# Fitting an antibody to ribosomal protein uL23

At the very end of the target's chain sat an isoleucine, offering a binder both a branched hydrocarbon side chain and a stretch of loop backbone. The target was an archaeal version of large ribosomal subunit protein uL23, and the binder was an antibody Fv.

Target sequence: MPSIDEQLKARRIILYPITSEKAMTLVERENTITFAVGMNASKMDIRKAVEILYSVKVEDVRTIITHKGYKKAYVRLAEGYSASDLAIRLGMI

Starting design: VH: QVQLVQSGAEVKKPGASVKVSCKASGYTLIYYATHWVRQAPGQGLEWMGWIIPQFGITNYAQKVQGRVTMTADTSTSTAYMDLRSLRSDDTAVYYCARSFSSTGEDVWGQGTTVTVSS VL: DIVMTQTPLSLSVTPGQPASISCKSSQSRYNNGVKFYLYWYLQKPGQPPQLLIYEVSNRDSGVPDRFSGSGSGTDFTLKISRVEAEDVGIYYCMQMLRGLATFGQGTKVEIK

Structure prediction before any mutation:
Amino acid sequence: MPSIDEQLKARRIILYPITSEKAMTLVERENTITFAVGMNASKMDIRKAVEILYSVKVEDVRTIITHKGYKKAYVRLAEGYSASDLAIRLGMI
Amino acid sequence: QVQLVQSGAEVKKPGASVKVSCKASGYTLIYYATHWVRQAPGQGLEWMGWIIPQFGITNYAQKVQGRVTMTADTSTSTAYMDLRSLRSDDTAVYYCARSFSSTGEDVWGQGTTVTVSS
Amino acid sequence: DIVMTQTPLSLSVTPGQPASISCKSSQSRYNNGVKFYLYWYLQKPGQPPQLLIYEVSNRDSGVPDRFSGSGSGTDFTLKISRVEAEDVGIYYCMQMLRGLATFGQGTKVEIK
Repeated sequence: MPSIDEQLKARRIILYPITSEKAMTLVERENTITFAVGMNASKMDIRKAVEILYSVKVEDVRTIITHKGYKKAYVRLAEGYSASDLAIRLGMI
Repeated sequence: QVQLVQSGAEVKKPGASVKVSCKASGYTLIYYATHWVRQAPGQGLEWMGWIIPQFGITNYAQKVQGRVTMTADTSTSTAYMDLRSLRSDDTAVYYCARSFSSTGEDVWGQGTTVTVSS
Repeated sequence: DIVMTQTPLSLSVTPGQPASISCKSSQSRYNNGVKFYLYWYLQKPGQPPQLLIYEVSNRDSGVPDRFSGSGSGTDFTLKISRVEAEDVGIYYCMQMLRGLATFGQGTKVEIK
């Protein structure tokens, strides 16, 4: 079980879900959830945070800093974990 | 066992407010959207909105926008729906539900009757 | 705004006969070619709604196989192959789309 400190750190990394049309297509076609994340969060930080908060395994994380000045993370879940299930749990759909 | 238990029936006058509670057990409230749905007597189901406690994000149906506030207290595992400036057509049974399922097994509260009358 | 239109609004069915309920959405994710988040609920008198079908065609646990769902795009159907007395109630479709959940008006099913 992750400690309370680990959970609080994770919640500071994962800021909010992105629900654009492209992001929702990634949920269905690439098993991928898109989040806004902390500017200083590394790919490893983001992977750990998602796994801690949602009890899933992450296959891959990609990040980009957008023109609007926030960091976006594309988090692909490992086989056996469904991004659409997580999206529904998080109110994204 | 996953369960949602709501607060008891309320009788209110027009212009008042009501706050309905929804206590979750058997799961971690913060990581799931909680939806609120109401049903006026003899009428269909009307979705009111949802809250995602982790992000503090809400989304409200247009009909109740401006009059409703949805909150959650993760320390007590309880979601709340506060409806203000009550009118007689707010008389309904109010349900909470954990995020509608992609794998089956919906979880709904038992409902809370709110009556608004002069 | 998304509108879900059910037809008929009321059905009176002889026991053992089939019933069919249509649900039409004003909007769809059809252009994405992905999953439809379309649900069917039964509300029996004095009870909360209970899930019958999730994601168009999947029966919830414990739901009899006489219930089946189908459809795509904006047009969806719930069928009951043989209506039984316990099936009486109001049936609702519901779609989740763009962060919103929208219910149809309901279809009251009665035994005649």

All structures here were computed, and every verdict on binding is a prediction from scoring a modelled interface, with nothing measured. Binder residues are marked HC (heavy chain) or LC (light chain), and unmarked residues belong to the target. Numbering runs sequentially along each chain and follows no antibody scheme.

In the starting model, the HC loops reached from target Ile14–Pro17 to Asp85 and Arg89, while the LC loops met Glu28, Ser84, Ile88 and the terminal Ile93. Each candidate was built from, and compared with, the best design so far, called the working design.

## 1. Lysine in place of HC Ser102

Lysine at this CDR-H3 position was predicted to strengthen binding greatly. Serine had hydrogen-bonded to target Asp85 and rested against it. Lysine kept the packing and formed a salt bridge, so pairing opposite charges probably helped, although HC Ser99 drew away from Arg89. This became the working design.

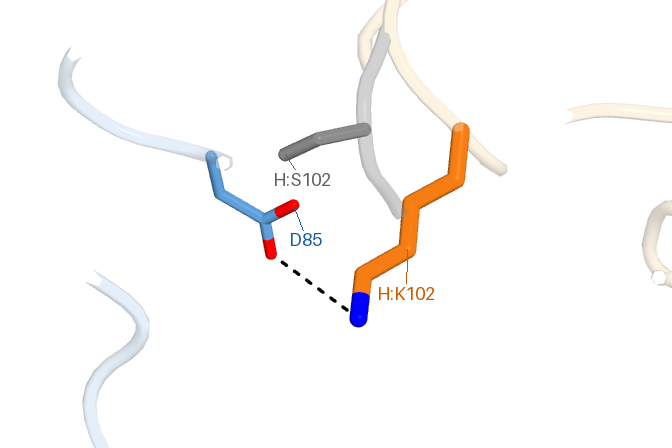
Lysine in place of HC Ser102 beside target Asp85, with the old binder laid onto the new pose, the old side chain gray, the new one orange and the target blue. Only one of the repeated predictions is pictured each time, with dashes for its possible hydrogen bonds; only those that persist from model to model count as bonds in the text.

## 2. Threonine in place of LC Leu100

This CDR-L3 substitution was expected to help, and it was kept. Both leucine and the smaller, more polar threonine only grazed target Ile93, so the contacts did not explain the gain.

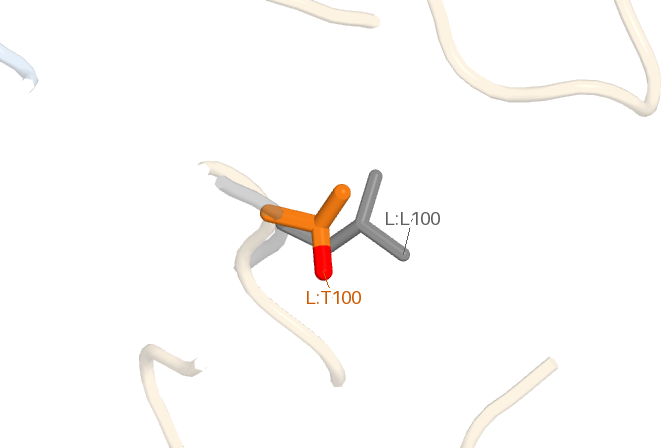
Threonine in place of LC Leu100, with no target residue near enough to draw.

## 3. Valine in place of HC Tyr32, histidine in place of LC Leu97

The pair was superior by the score, and both were carried forward. Valine in CDR-H1 lay against target Arg89 as tyrosine had, and histidine in CDR-L3 brushed Ile93 as leucine had. Elsewhere, HC Ile30 left Arg11 and LC Arg29 lost a salt bridge to Glu28. Nothing here accounted for the gain or singled out either substitution.

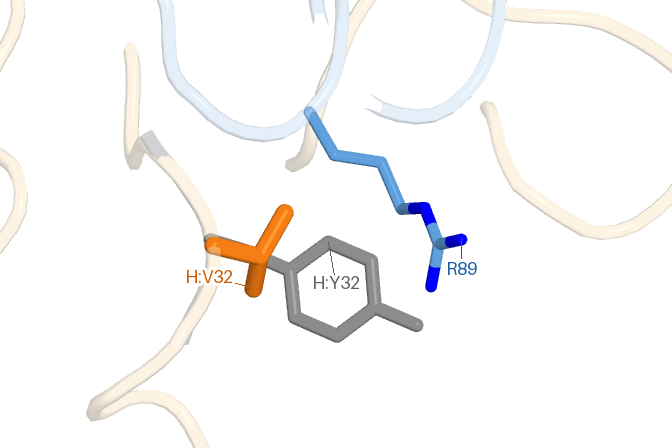
Valine in place of HC Tyr32, beside target Arg89.

## 4. Asparagine in place of HC Ser99, aspartate in place of LC Asn32

Predicted binding was weaker, and neither substitution was kept. HC position 99 stayed on the fringe of the interface. In CDR-L1, LC Asn32 had hydrogen-bonded to target Thr25 and Arg29, whereas aspartate lost those bonds and sat against Glu28. Repulsion between the two acids was a plausible cause, though the aspartate was never tested alone. HC Lys102 also lost its salt bridge.

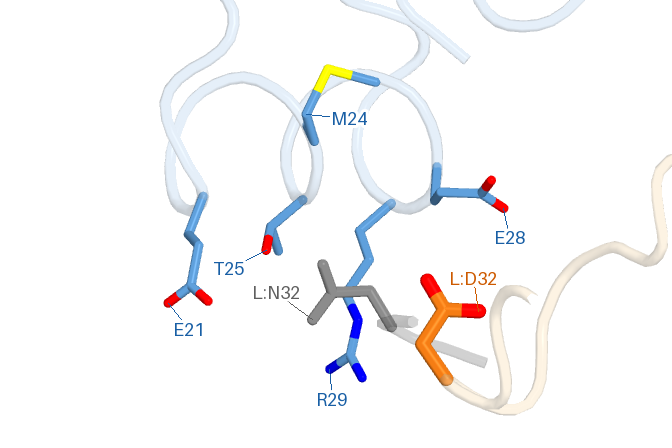
Aspartate in place of LC Asn32, near target Thr25, Glu28 and Arg29.

## 5. Arginine in place of both HC Phe100 and LC Tyr37

This candidate was far inferior by the score and was dropped. HC position 100 skimmed target Ile88 before and after. LC Arg37 still lay against Ile88 and Ile93 and bonded to the latter's backbone, but it gave up tyrosine's hydrogen bond and packing with Glu28. The HC Lys102 salt bridge went too, as did hydrogen bonds from LC Lys35 to Ser84 and LC Gly99 to Ile93, suggesting a wider disturbance.

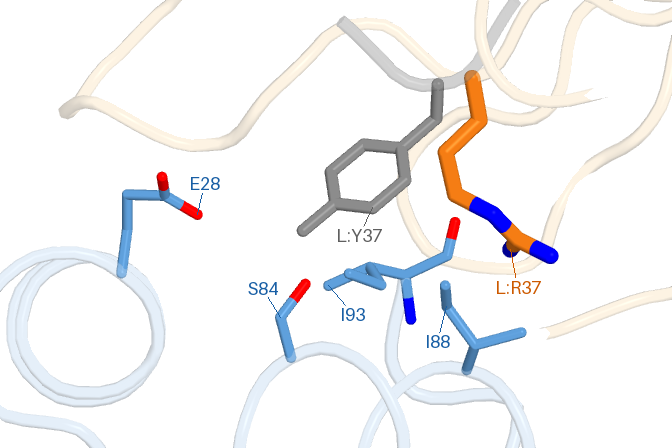
Arginine in place of LC Tyr37, among target Glu28, Ser84, Ile88 and Ile93.

## 6. Tryptophan in place of HC Gln54

Tryptophan here in CDR-H2 was expected to hurt badly, so glutamine stayed. Glutamine had both packed against target Tyr54 and hydrogen-bonded to it. The bulky ring instead settled against Gln7, Ala10, Arg11 and Leu53. Touching more of the target apparently did not make up for losing a specific polar partner.

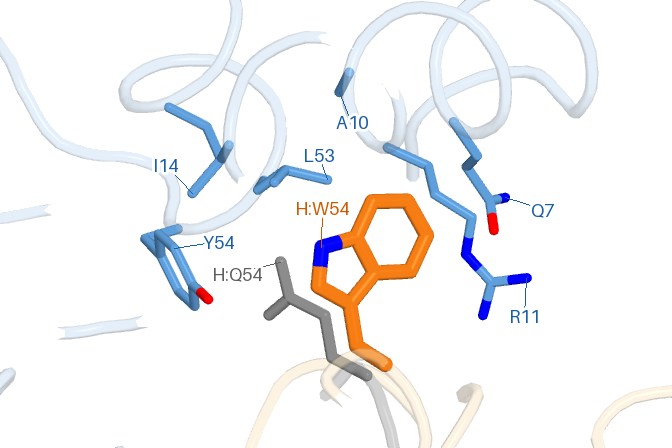
Tryptophan in place of HC Gln54, with target Gln7, Ala10, Arg11, Leu53 and Tyr54.

## 7. Phenylalanine in place of LC Tyr39

Removing this CDR-L1 hydroxyl was predicted to weaken binding, and the working design kept its tyrosine. Either ring made only glancing contact with target Ile88, leaving the hydroxyl's value unexplained.

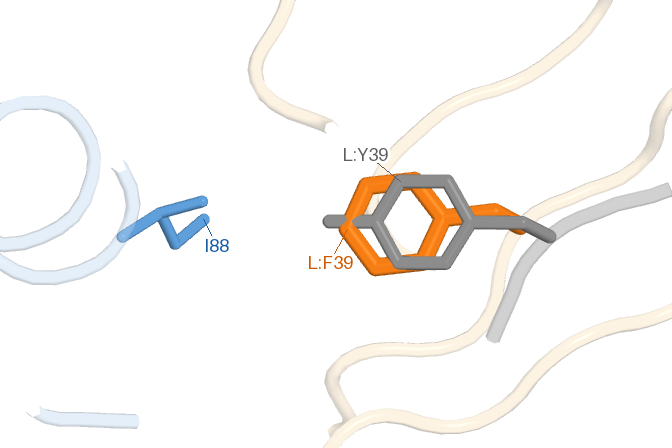
Phenylalanine in place of LC Tyr39, near target Ile88.

## 8. Methionine in place of HC Phe55

With methionine, predicted binding was much weaker, and the candidate was set aside. The CDR-H2 phenylalanine had covered target Ile14, Leu15, Tyr16 and Pro17, but methionine reached only Tyr16 and Pro17. A flat ring probably suited this largely hydrophobic stretch better than a thin, flexible chain. HC Gln54 also let go of target Tyr54, and the HC Lys102 salt bridge disappeared.

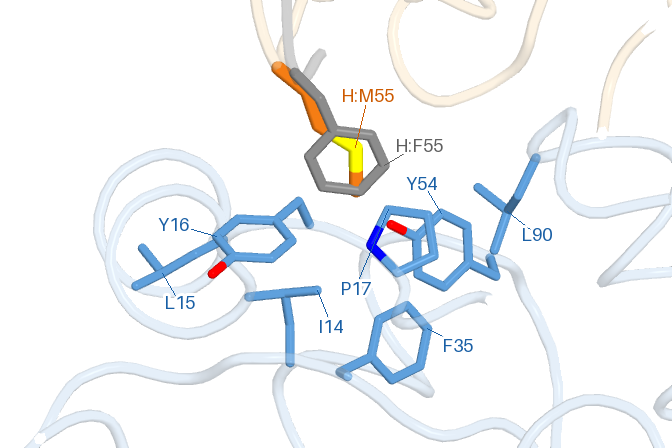
Methionine in place of HC Phe55, beside target Ile14, Leu15, Tyr16 and Pro17.

## 9. Threonine in place of LC Phe36

Predicted binding was essentially unchanged, and the working design stayed as it was. Neither residue at this CDR-L1 position made lasting contact with the target, which may be why such a different side chain was tolerated.

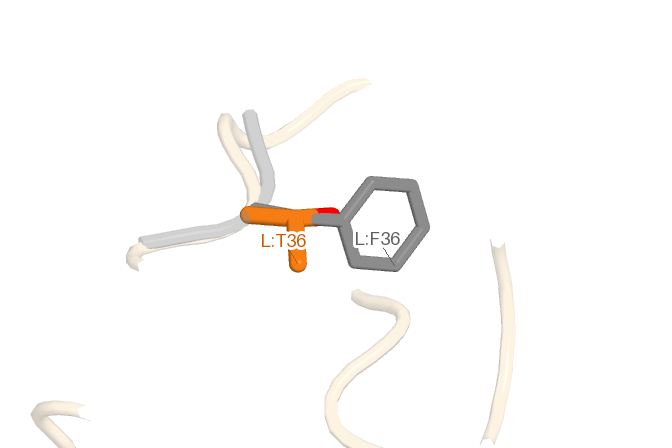
Threonine in place of LC Phe36, with no target residue close enough to show.

## 10. Asparagine in place of LC Lys35

This CDR-L1 substitution was predicted to weaken binding sharply and was rejected. Lysine had hydrogen-bonded to target Ser84, while the shorter, neutral asparagine leaned on Glu28. HC Lys102 traded its salt bridge with Asp85 for a backbone hydrogen bond. The reach of LC Lys35, its positive charge near these acids, or both may have mattered.

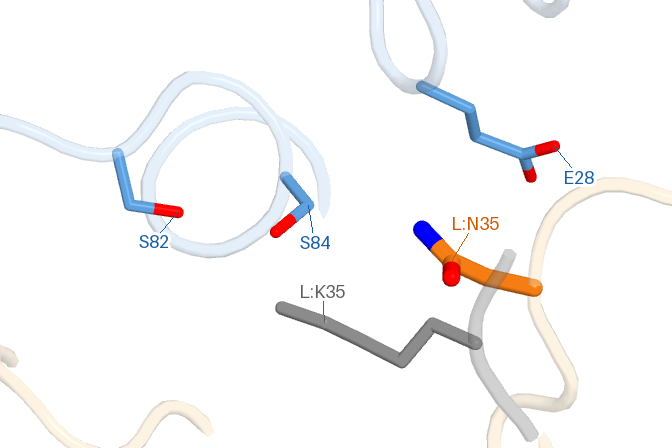
Asparagine in place of LC Lys35, with target Glu28, Ser82 and Ser84.

## 11. Glycine in place of LC Asn32, isoleucine in place of LC Met96

Together these were expected to hurt, and neither was adopted. Glycine retained a backbone hydrogen bond with target Arg29 but, lacking a side chain, lost asparagine's hold on Thr25. Isoleucine met Ile93 as methionine had. The cost could have come from the missing Thr25 contacts or from isoleucine's branched shape.

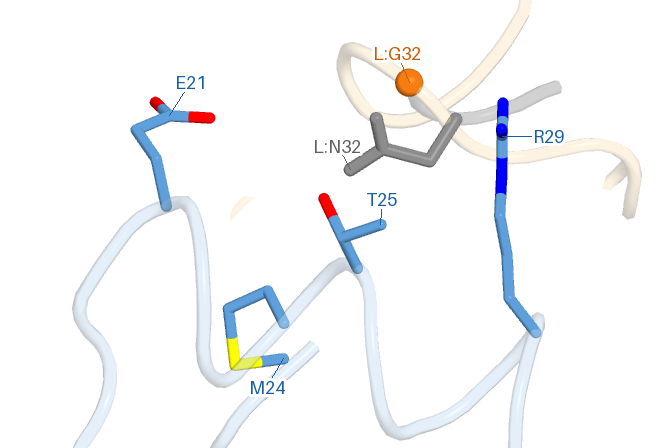
Glycine in place of LC Asn32, near target Glu21, Met24, Thr25 and Arg29.

## 12. Tryptophan in place of both HC Phe55 and LC Tyr39

The larger rings were far inferior by the score and were discarded. HC Trp55 hydrogen-bonded to the backbone of target Ile14 and Leu15 and packed against Leu15, Tyr16, Pro17 and Leu90. LC Trp39 turned a light touch on Ile88 into firm contact. However, HC Gln54 lost its packing with Tyr54, LC Tyr37 its packing with Glu28, and HC Lys102 its salt bridge. Extra bulk at either site may have unsettled these other contacts.

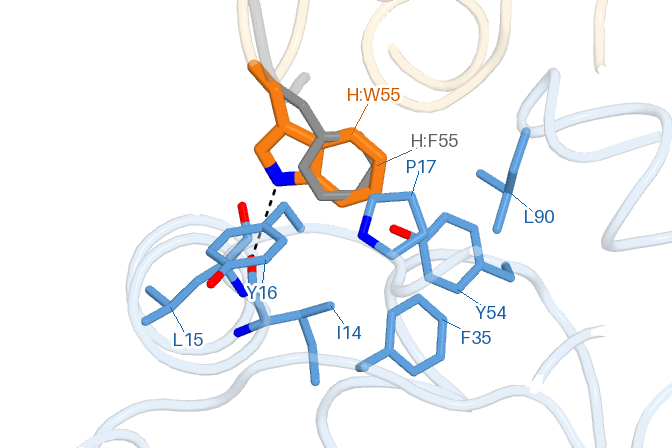
Tryptophan in place of HC Phe55, with target Ile14 through Pro17, Tyr54 and Leu90.

## 13. Glutamine in place of both HC Glu105 and LC Lys35

Predicted binding was far weaker, so both original residues remained. HC position 105 lost its faint contact with target Arg89. LC Gln35 left Ser84 for Glu28, and the HC Lys102 salt bridge gave way to a backbone bond. The resemblance to candidate 10 suggested that a neutral amide was a poor stand-in for LC Lys35, though the HC substitution may have contributed.

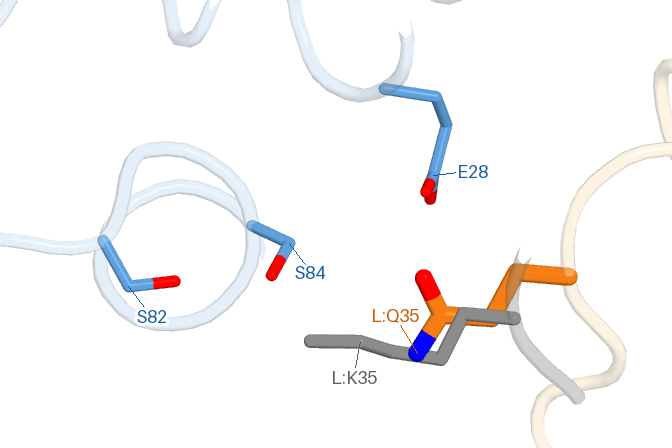
Glutamine in place of LC Lys35, with target Glu28, Ser82 and Ser84.

## 14. Valine in place of HC Ser101, glutamate in place of LC Met96

This pair was expected to hurt severely and went no further. Serine had rested on target Ile88 and methionine on Ile93. The new complex could not be modelled reliably, so its contacts were unknown. A charge beside a hydrocarbon side chain is often costly, but blaming the glutamate remained a guess.

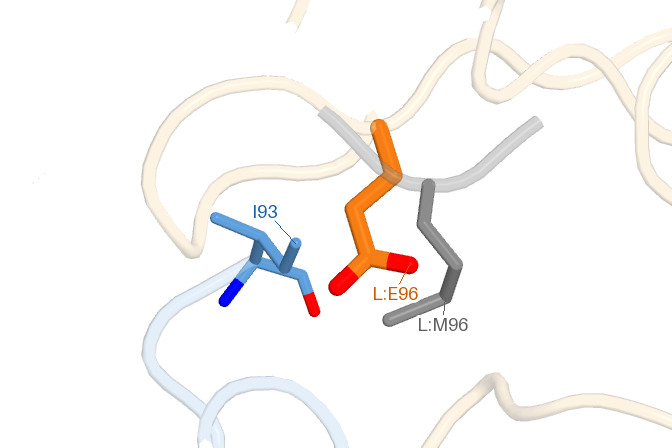
Glutamate in place of LC Met96, with target Ile93.

## 15. Histidine in place of LC Tyr37

Histidine was inferior by the score, and tyrosine was retained. The smaller ring preserved the hydrogen bond to target Glu28 and the contact with Ile93, but no longer packed against Glu28 or Ile88. LC Lys35 lost its bond to Ser84, and HC Lys102 its salt bridge. Taken with candidate 5, this suggested that the site favored tyrosine's combination of a broad ring and a polar tip.

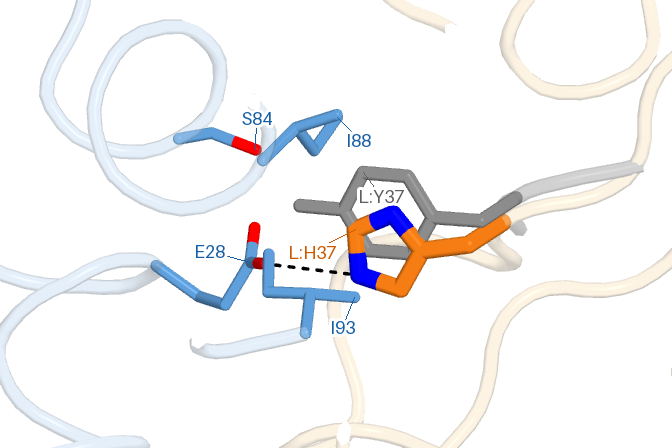
Histidine in place of LC Tyr37, among target Glu28, Ser84, Ile88 and Ile93.

## 16. Alanine in place of LC Arg98

Trimming this CDR-L3 side chain was predicted to weaken binding, so arginine stayed. It had lightly touched target Glu21 and Ile93, while alanine brushed only Ile93. Lost attraction to the negatively charged Glu21 was a possible reason.

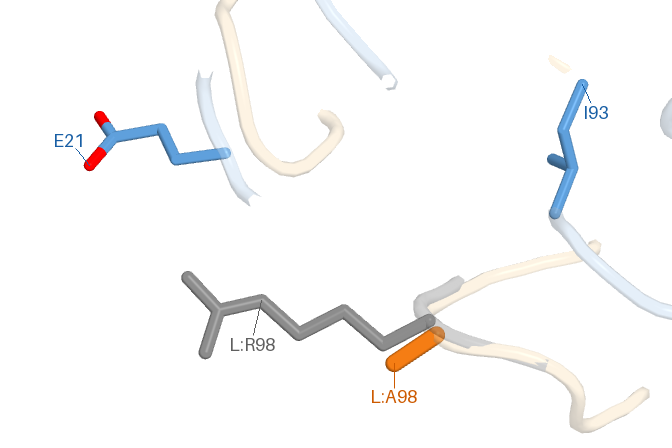
Alanine in place of LC Arg98, near target Glu21 and Ile93.

## 17. Tryptophan in place of HC Ser99, glutamine in place of HC Gly104

Predicted binding was stronger, and both CDR-H3 substitutions entered the working design. Serine had grazed target Ile88 and Arg89, but tryptophan made no persistent target contact. Glutamine lay against Arg89, which glycine had not reached, while HC Val32 left that residue.

HC Lys102 gave up its packing and salt bridge with Asp85. That aspartate instead gained a hydrogen bond from HC Ser101 and backbone hydrogen bonds with HC Lys102 and HC Thr103. A reshaped loop may explain the gain, though neither substitution could be credited alone.

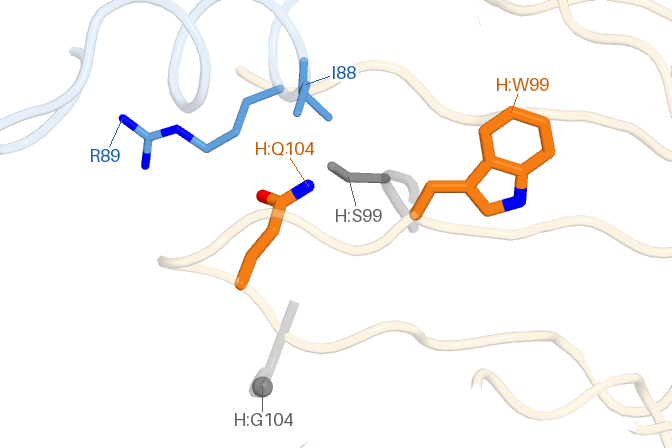
Tryptophan in place of HC Ser99 and glutamine in place of HC Gly104, with target Ile88 and Arg89.

## 18. Proline in place of LC Asn31

Proline left predicted binding about the same and was not carried forward. A passing contact with target Glu28 became an equally faint one with Met24, consistent with a CDR-L1 position at the margin of the interface.

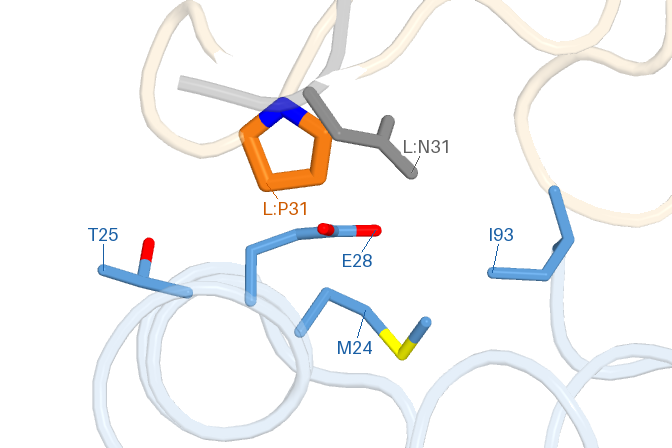
Proline in place of LC Asn31, near target Met24, Thr25, Glu28 and Ile93.

## The highest-ranked design

Candidate 17 was the best of the series, far superior to the start by the score and with a confidently modelled interface. It carried HC Val32, HC Trp99, HC Lys102, HC Gln104, LC His97 and LC Thr100.

Final design: VH: QVQLVQSGAEVKKPGASVKVSCKASGYTLIYVATHWVRQAPGQGLEWMGWIIPQFGITNYAQKVQGRVTMTADTSTSTAYMDLRSLRSDDTAVYYCARWFSKTQEDVWGQGTTVTVSS VL: DIVMTQTPLSLSVTPGQPASISCKSSQSRYNNGVKFYLYWYLQKPGQPPQLLIYEVSNRDSGVPDRFSGSGSGTDFTLKISRVEAEDVGIYYCMQMHRGTATFGQGTKVEIK

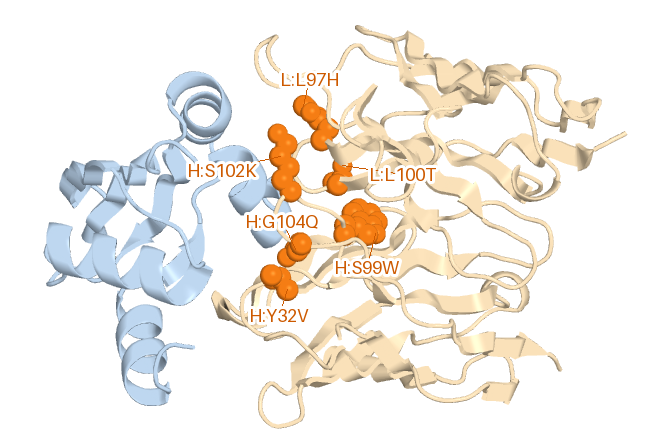
The whole final complex, with the target pale blue, the binder pale orange and the side chains that differ from the start as orange spheres.

## What uL23 wanted from a binder

On the HC, the predictions favored phenylalanine at position 55 across target Ile14–Pro17, and glutamine at position 54 to bond with target Tyr54. They also favored a CDR-H3 that engaged Asp85. Lysine outranked serine at HC position 102, yet its salt bridge was dispensable in the best design, where the loop supplied hydrogen bonds and HC Gln104 met Arg89.

On the LC, they favored tyrosine at position 37 spanning target Glu28, Ile88 and Ile93, lysine at 35 reaching Ser84, and arginine at 98, which formed a salt bridge with Glu21 in the final model. Tyrosine at LC 39 and threonine at LC 100 were preferred for unclear reasons. Support for LC Asn32 against Thr25 and hydrophobic LC Met96 against Ile93 came only from paired substitutions. Backbone bonds from HC Ala33 to Arg89 and LC Gly99 to Ile93 appeared in both the starting and final models, as did the bond from HC Tyr31 to Gln7, though these positions were never varied.

The predictions argued against neutral amides at LC 35, slimmer side chains at HC 55 or LC 37, and a bulky ring at HC 54. Less certainly, they disfavored acids beside target Glu28 or Ile93 and larger rings at HC 55 and LC 39. Overall, they favored closely fitting aromatic rings on the hydrophobic patches, with hydrogen-bond donors or positive charges facing the target's acids.